The target is the sulfur reduction protein DsrE from Pseudomonadota, possibly a single domain of it.

Target sequence: MSKLAVVLLSDMKESVKVEMAMRFALVAQQEKLLDDLRFYFFGPGVRVPGQILESGSELEKVLQQLLNSGMTTVACVYNARQMGEAEHLQKAEIEARAIGPELTRLVADGYQVMTF

Starting nanobody: QVQLVESGGGLVQPGGSLRLSCAASGFTISDARMGWYRQAPGKQRELVARFRTGGTPYYADSVKGRFTISGDNAKNTVYLQMNSLKPEDTAVYYCNALVYLDTEYGLSVEYWGQGTQVTVSS

The predicted pose of the binder on its target:
């Protein structure tokens, strides 16, 4: 029984980490080896949707693939408020809620956590 | 307590039609982005259609012109009208909601139904 949470902490200042996180999550979903797979924008990572969509980044297609994949994809609403990103997340229709206690619960439920 | 209950799946011949229903409780569908996803055997789950009350619906290219998503706010129910069905449409169809619980703060939560089977075969 294998369960994974991918947590993106980097913003586009580290665009390779952002790309790797999203592409890895999509590949992991396609491999179907995991019982559950979740993606989280946490800390500075909450800036990524706004940064990608505003810049016309080549990663826009990858972000859209992630958001349309049906994978649980969540941004931390607290970090989004702190960083002025709440409106960007709402326009992108990304689920935004508190994730600190949730990540703790996932670890208790046997999830592995990978941070980028 | 949020619930999404799908119904209307079944067996249908190619060229036929089905209407899926998603009855929502615990929130008002006009306060959410509502949608339908599907997952065929051996394939990834994919977005089929979504809409928000007052907005323009989105459809995957594979279903454009054949499927229509709609809502009935009085019944708090979302529909997927599926016409000109093909064997490739065979899948479990899931209702999905992104519920905006506090738009000032920016809080939103996503919910899924249990799914309903659609089978298109001769």
């Amino acid at each position: 029984m294998s369960k994974l949470a991918v947590v993106l902490l980097s913003d586009m200042k580290e665009s390779v980490k952002v790309e790797m996180a999203m592409r890895f999550a999509l590949v992991a979903q396609q491999e179907k080896l995991l019982d559950d797979l979740r993606f989280y924008f946490f800390g500075p990572g909450v800036r990524v949707p706004g940064q990608i969509l505003e810049s016309g980044s080549e990663l826009e297609k990858v972000l859209q693939q992630l958001l349309n994949s049906g994978m649980t994809t969540v941004a931390c609403v607290y970090n989004a408020r702190q960083m002025g990103e709440a409106e960007h997340l709402q326009k992108a229709e990304i689920e935004a809620r508190a994730i600190g206690p949730e990540l703790t619960r996932l670890v208790a439920d046997g999830y592995q956590v990978m941070t980028f | 307590q949020v619930q999404l209950v799908e119904s209307g799946g079944g067996l249908v011949q190619p060229g036929g039609s089905l209407r899926l229903s998603c009855a929502a409780s615990g929130f008002t569908i006009s306060d959410a982005r509502m949608g339908w996803y599907r997952q065929a055997p051996g394939k990834q789950r994919e977005l089929v259609a979504r809409f928000r009350t007052g907005g323009t619906p989105y459809y995957a290219d594979s279903v454009k012109g054949r499927f229509t998503i709609s809502g009935d706010n009085a019944k708090n129910t979302v529909y997927l009208q599926m016409n000109s069905l093909k064997p490739e449409d065979t899948a479990v169809y899931y209702c999905n909601a992104l519920v905006y619980l506090d738009t000032e703060y920016g809080l939103s939560v996503e919910y899924w139904g249990q799914g309903t089977q659609v089978t298109v075969s001769s």

Numbering runs sequentially along each chain, not by an antibody scheme. The site combines helical target residues, including Asn68, Val77, Arg81 and Gln90, with a loop running from Glu93 to Arg97. The nanobody's CDR3 lies along this loop, its Arg33 and Arg50 form salt bridges with Glu93, and its framework reaches the target's Lys32, Asn68 and Gly70.

All structures and binding outcomes here are computed, not measured in a laboratory. Each step changes the nanobody and is compared with the incumbent, the best design so far.

## Step 1: Position 109

What does Val109Arg do in CDR3?

Result: It is predicted to strengthen binding and becomes the incumbent. Valine only grazes the target's Glu95 and Arg97, while arginine sits close to Arg97. Like charges normally repel, so the contacts do not explain the gain.

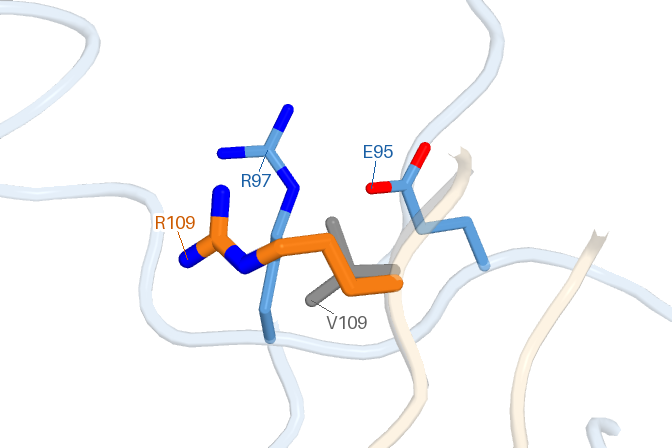
Val109Arg beside target Glu95 and Arg97, with the old side chain gray, the new one orange and target residues blue. Throughout, dashed lines are the polar contacts of just the one model drawn; the text follows the consensus of the predictions, so the two can differ.

## Step 2: CDR2 and CDR3

How does Gly55Arg + Tyr105Thr + Leu107Asp fare?

Result: The calculation is indifferent, and the incumbent stays. In CDR2, Arg55 forms a salt bridge with target Glu93 where glycine had no stable contact. In CDR3, the smaller Thr105 keeps target Arg81 but loses Val77, and Asp107 rests on Val77 where leucine rested on Arg97. The binder's Glu104 also loses its backbone hydrogen bond to Arg81. Gains and losses may cancel.

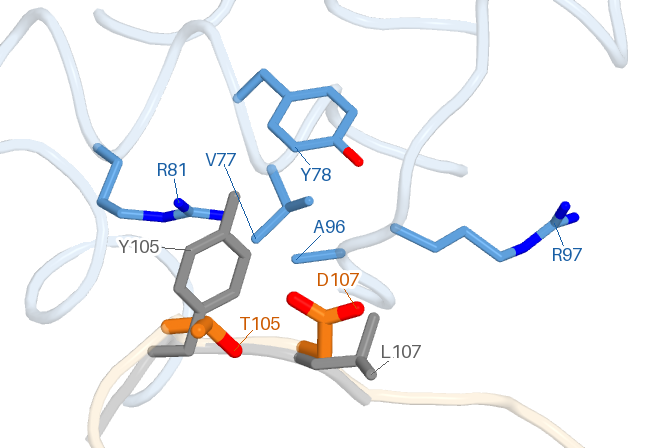
Tyr105Thr and Leu107Asp with target Val77, Tyr78, Arg81, Ala96 and Arg97.

## Step 3: Positions 106 and 109

What follows from Gly106Ala + Arg109Met in CDR3?

Result: The pair is predicted to be severely damaging and is dropped. No reliable complex emerges. Gly106 lies lightly against target Val77, Gln90 and Ala96, where even a methyl group might crowd the loop, but the loss of Arg109 could also be responsible.

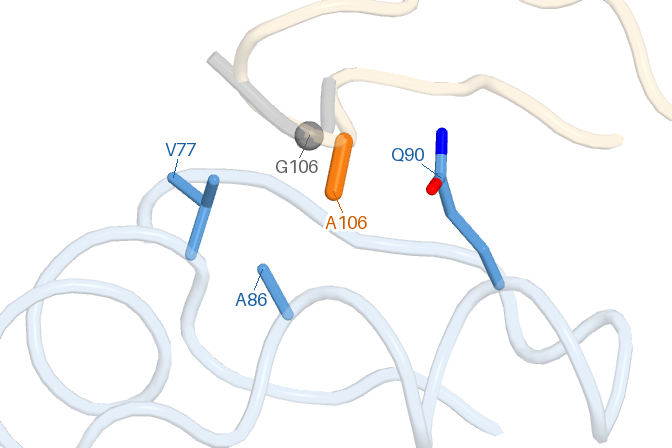
Gly106Ala with target Val77, Ala86 and Gln90.

## Step 4: Positions 58, 103 and 109

Where does Tyr58Asn + Thr103Gln + Arg109Tyr lead?

Result: The calculation disfavors it, so the incumbent remains. Position 58 in CDR2 still just brushes target Asn68, and position 103 in CDR3 just brushes Gln90. Tyr109 lies against target Arg97 and removes the pairing of like charges. That looks attractive, and the contacts leave the loss unexplained.

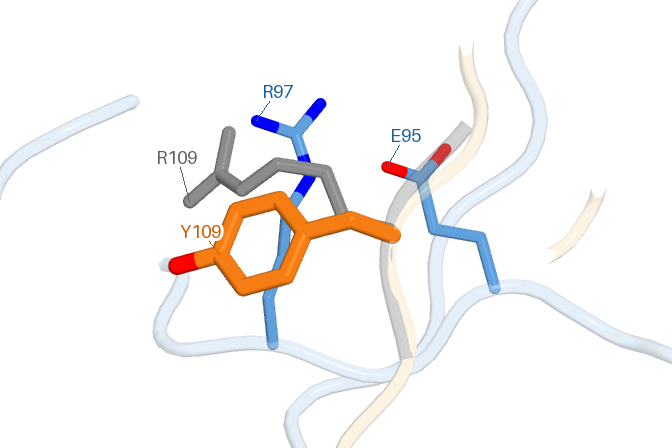
Arg109Tyr with target Glu95 and Arg97.

## Step 5: The CDR2 arginines

What happens with Arg50Trp + Arg52Trp?

Result: Binding is predicted to weaken sharply, and the pair is discarded. Arg50 has been hydrogen bonding to target Asn68, with Arg52 at the edge of Glu93; the variant has no trustworthy placement. Bulky, uncharged rings plausibly suit this polar, acidic patch poorly, though neither is tested alone.

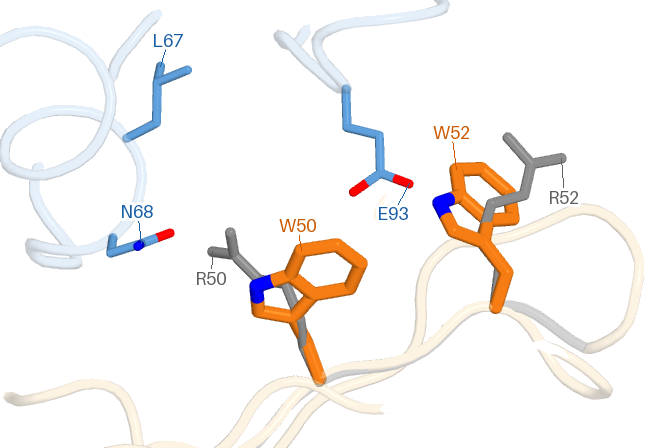
Arg50Trp and Arg52Trp laid onto the earlier design's pose, with target Leu67, Asn68 and Glu93.

## Step 6: Positions 50, 55 and 107

What does Arg50Lys + Gly55Arg + Leu107Asp bring?

Result: This set is predicted to be helpful, and all three changes carry forward. In the incumbent, Arg50 bonds to target Asn68 but no longer bridges to Glu93; Lys50 makes that salt bridge. Framework Leu47 gains a backbone-to-backbone hydrogen bond with Asn68. Arg55 only skims Glu93, and Asp107 trades leucine's packing on Arg97 for faint contacts. Those two changes also appeared in step 2, which hints that lysine matters, without isolating it.

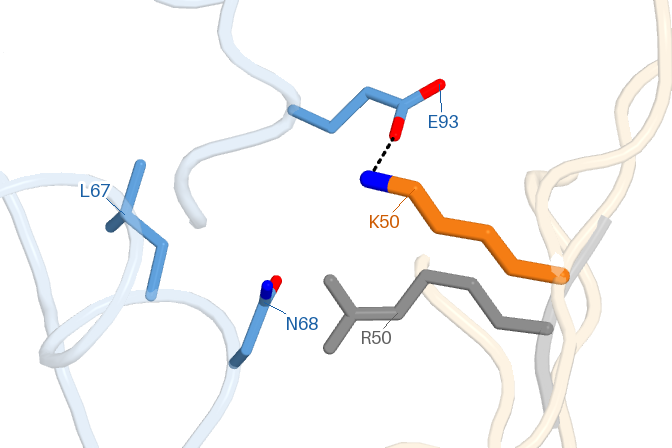
Arg50Lys with target Leu67, Asn68 and Glu93.

## Step 7: Position 58

How does CDR2 respond to Tyr58Lys?

Result: The change is predicted to be harmless but no improvement, and is not kept. Tyrosine scarcely reaches target Asn68, and lysine finds no lasting partner, suggesting a peripheral position. The binder's Glu110 stops packing against target Glu95, with no evident net cost.

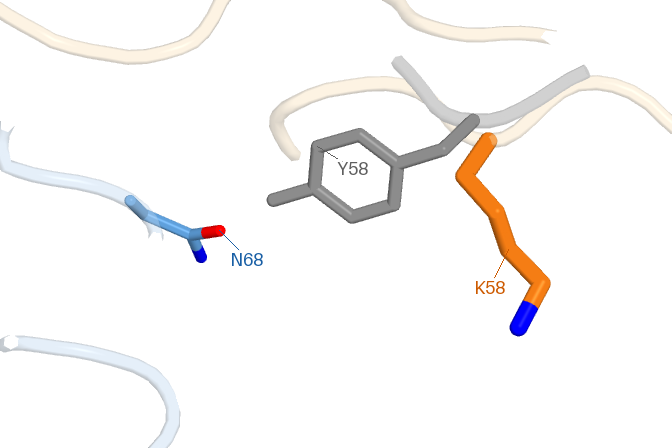
Tyr58Lys with target Asn68.

## Step 8: Positions 103 and 110

What is the effect of Thr103Arg + Glu110Gln in CDR3?

Result: Favored by the calculation, this becomes the incumbent. Threonine hardly met target Gln90, whereas Arg103 hydrogen bonds to it through its own backbone. Gln110 keeps glutamate's backbone bond and packing with target Glu95, without placing one negative charge beside another. Either change could supply the gain.

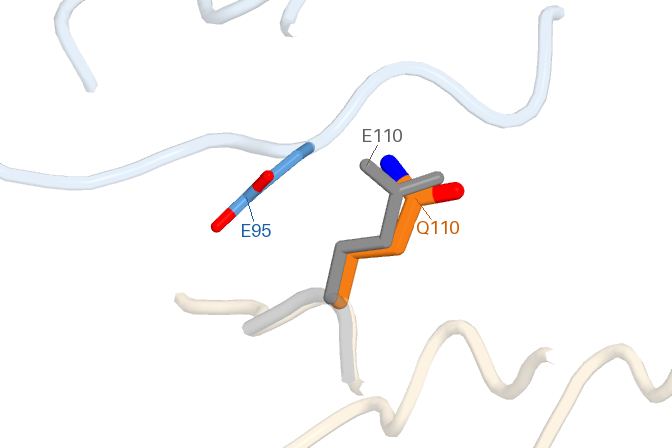
Glu110Gln with target Glu95.

## Step 9: Positions 103, 109 and 110

What comes of Arg103Thr + Arg109Ile + Gln110Glu?

Result: It is predicted to be very harmful and is set aside. Thr103 packs against target Gln90 without the hydrogen bond, and Glu110 restores the like charges at Glu95. Arg109, which by now packs against target Arg97, gives way to an isoleucine that only grazes Glu95. Framework Trp112 also leaves target Gly70. The loss seems larger than undoing step 8 would explain, suggesting that Arg109 contributes.

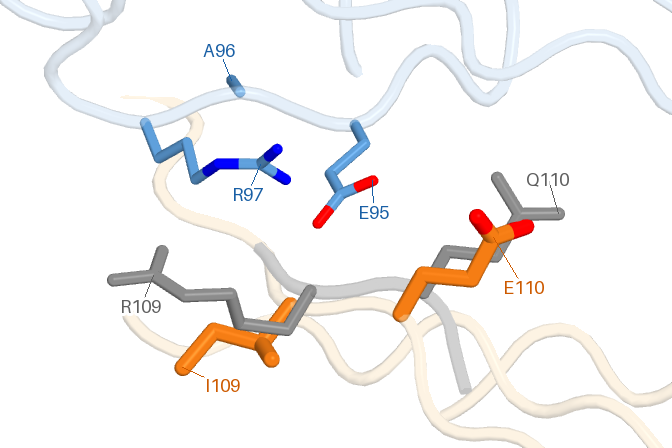
Gln110Glu and Arg109Ile with target Glu95, Ala96 and Arg97.

## Step 10: Position 108

What does Ser108Asn do against the target loop?

Result: It is predicted to weaken binding, so serine stays. Serine bonds to the backbone of target Ala96 through both its side chain and its backbone. Asparagine keeps these links, adds one to the Ile94 backbone and packs against Glu95 and Ala96. However, the binder's Tyr100 loses its packing on target Gln90. The larger side chain may shift CDR3, so a richer local contact need not improve the whole.

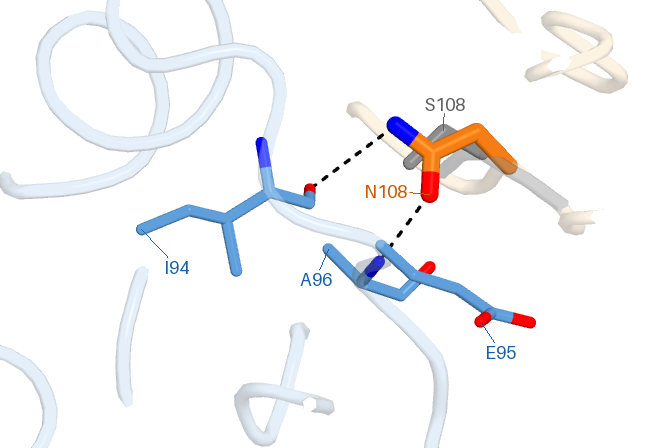
Ser108Asn with target Ile94, Glu95 and Ala96.

## Step 11: Positions 106 and 108

How does CDR3 take Gly106Asn + Ser108Asp?

Result: The calculation strongly disfavors the pair, and it is dropped. No dependable pose remains. Asparagine adds bulk where glycine skirts target Val77, Ala86, Gln90 and Ala96, while aspartate replaces serine's hydrogen-bond donor with a negative charge near Glu95. Either could disrupt the fit.

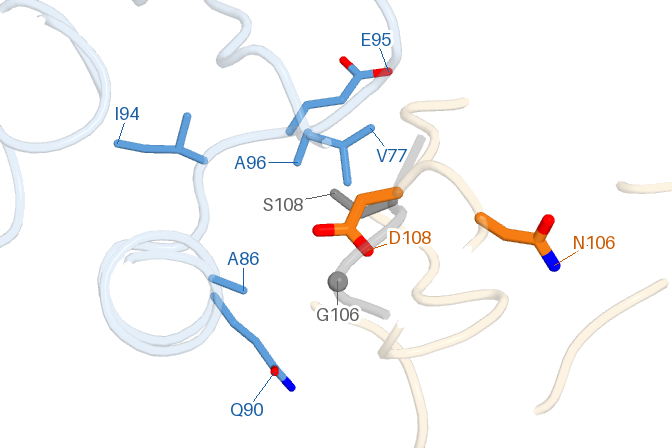
Ser108Asp and Gly106Asn with target Val77, Ala86, Gln90, Ile94, Glu95 and Ala96.

## Step 12: Position 50

What happens when Lys50Asp reverses a CDR2 charge?

Result: The reversal is predicted to be damaging, and lysine stays. The salt bridge with target Glu93 becomes an encounter between like charges, a likely cause of the loss. Tyr100 and Trp112 also lose their packing on target Gln90 and Gly70, respectively.

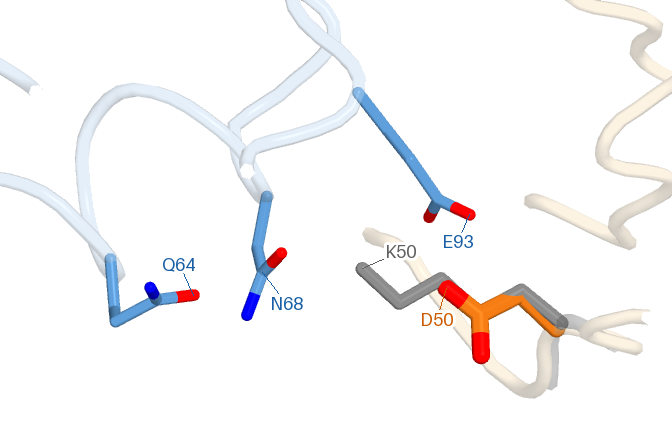
Lys50Asp with target Gln64, Asn68 and Glu93.

## Step 13: Positions 52 and 98

Where does Arg52Gly + Leu98Asn leave the design?

Result: Predicted binding is far weaker, and the incumbent holds. The complex cannot be placed with confidence. The changes remove CDR2 Arg52's hydrogen bond to the target Gln90 backbone and CDR3 Leu98's packing against Glu93 and Glu95. Leucine probably covers the nonpolar stems of those glutamates, but the two losses cannot be separated.

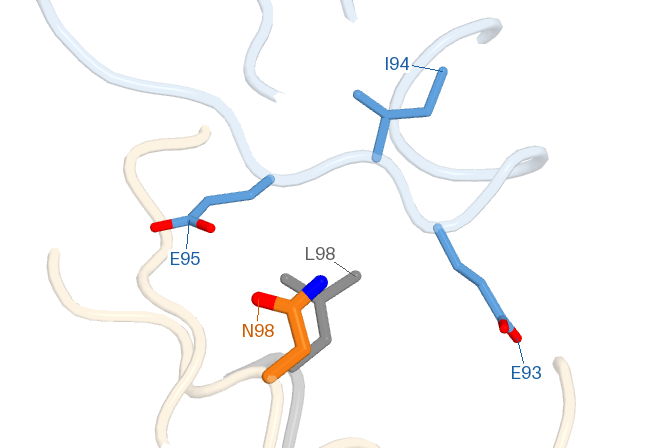
Leu98Asn with target Glu93, Ile94 and Glu95.

## Step 14: Positions 50, 103 and 107

What if Lys50Arg + Arg103Thr + Asp107Leu restores three starting residues?

Result: This is predicted to be harmful and is not adopted. Leu107 regains packing on target Arg97, but Arg50 bonds to Asn68 instead of pairing with Glu93, and Thr103 loses the backbone bond to Gln90. The recovered packing apparently fails to compensate.

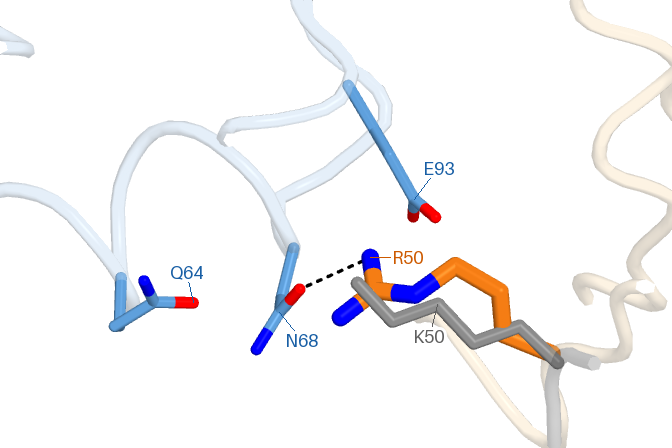
Lys50Arg with target Gln64, Asn68 and Glu93.

## Step 15: Positions 104 and 110

How does Glu104Gln + Gln110Asn fare in CDR3?

Result: The calculation disfavors it, leaving the incumbent in place. Gln104 gains a backbone hydrogen bond to target Arg81, which glutamate only brushed, and Asn110 adds a side-chain bond to Glu95. Meanwhile Arg103 loses its bond to target Gln90, and Trp112 its packing on Gly70. These losses may outweigh the new bonds.

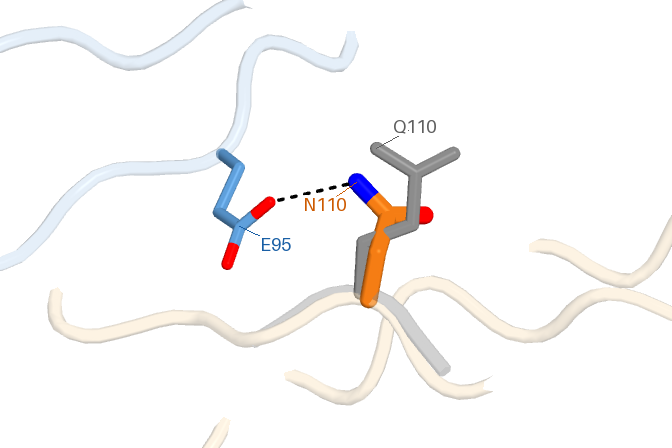
Gln110Asn with target Glu95.

## Step 16: Position 100

What does Tyr100Arg do in CDR3?

Result: It is predicted to weaken binding, so tyrosine stays. Tyrosine packs against target Gln90 and hydrogen bonds to its backbone. Arginine bonds to Gln90 without that packing, and Arg103 loses its own bond there. The flat ring probably supports this corner better than a flexible chain.

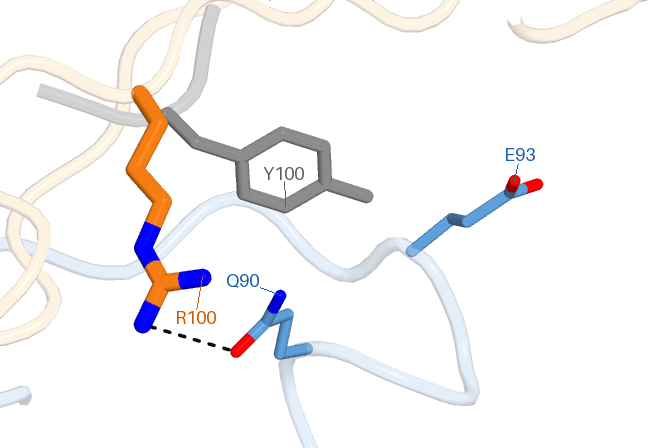
Tyr100Arg with target Gln90 and Glu93.

## What the target wants

The best design comes from step 8 and carries Arg50Lys + Gly55Arg + Thr103Arg + Leu107Asp + Val109Arg + Glu110Gln. The calculation favors it by a wide margin over the start and models its interface confidently.

Final nanobody: QVQLVESGGGLVQPGGSLRLSCAASGFTISDARMGWYRQAPGKQRELVAKFRTGRTPYYADSVKGRFTISGDNAKNTVYLQMNSLKPEDTAVYYCNALVYLDREYGDSRQYWGQGTQVTVSS

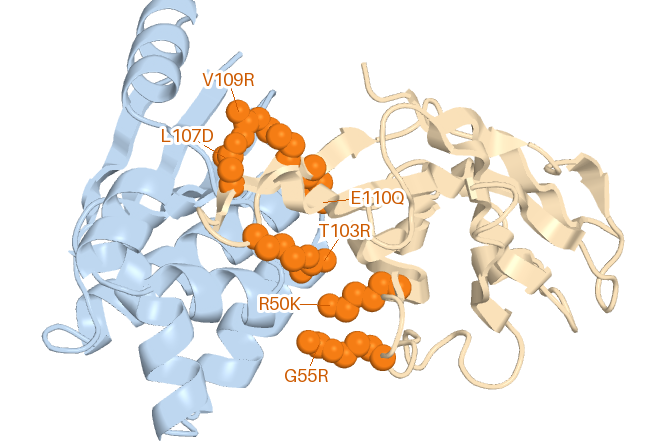
The whole final complex, with the target pale blue, the binder pale orange and side chains that differ from the start as orange spheres.

The predictions favor positive partners for target Glu93, here Arg33 and Lys50, with Leu98 packed alongside and neutral Gln110 against Glu95. Around target Gln90 they favor aromatic Tyr100, supported by hydrogen bonds from Arg52 and the Arg103 backbone. They also favor small Ser108 against the target Ala96 backbone, and Arg109 beside Arg97 despite the shared charge. Tyr105 covers target Val77 and Arg81, while framework Tyr37, Leu47 and Trp112 rest on Asn68 and Gly70.

The predictions argue against negative charge at binder position 50, a larger residue at 108 and arginine at 100. With less certainty, since these changes came in combinations, they discourage glutamate at 110, tryptophans at 50 and 52, shrinking Arg52 and Leu98, and any side chain at Gly106. Throughout, a new hydrogen bond has to be weighed against the contacts lost elsewhere.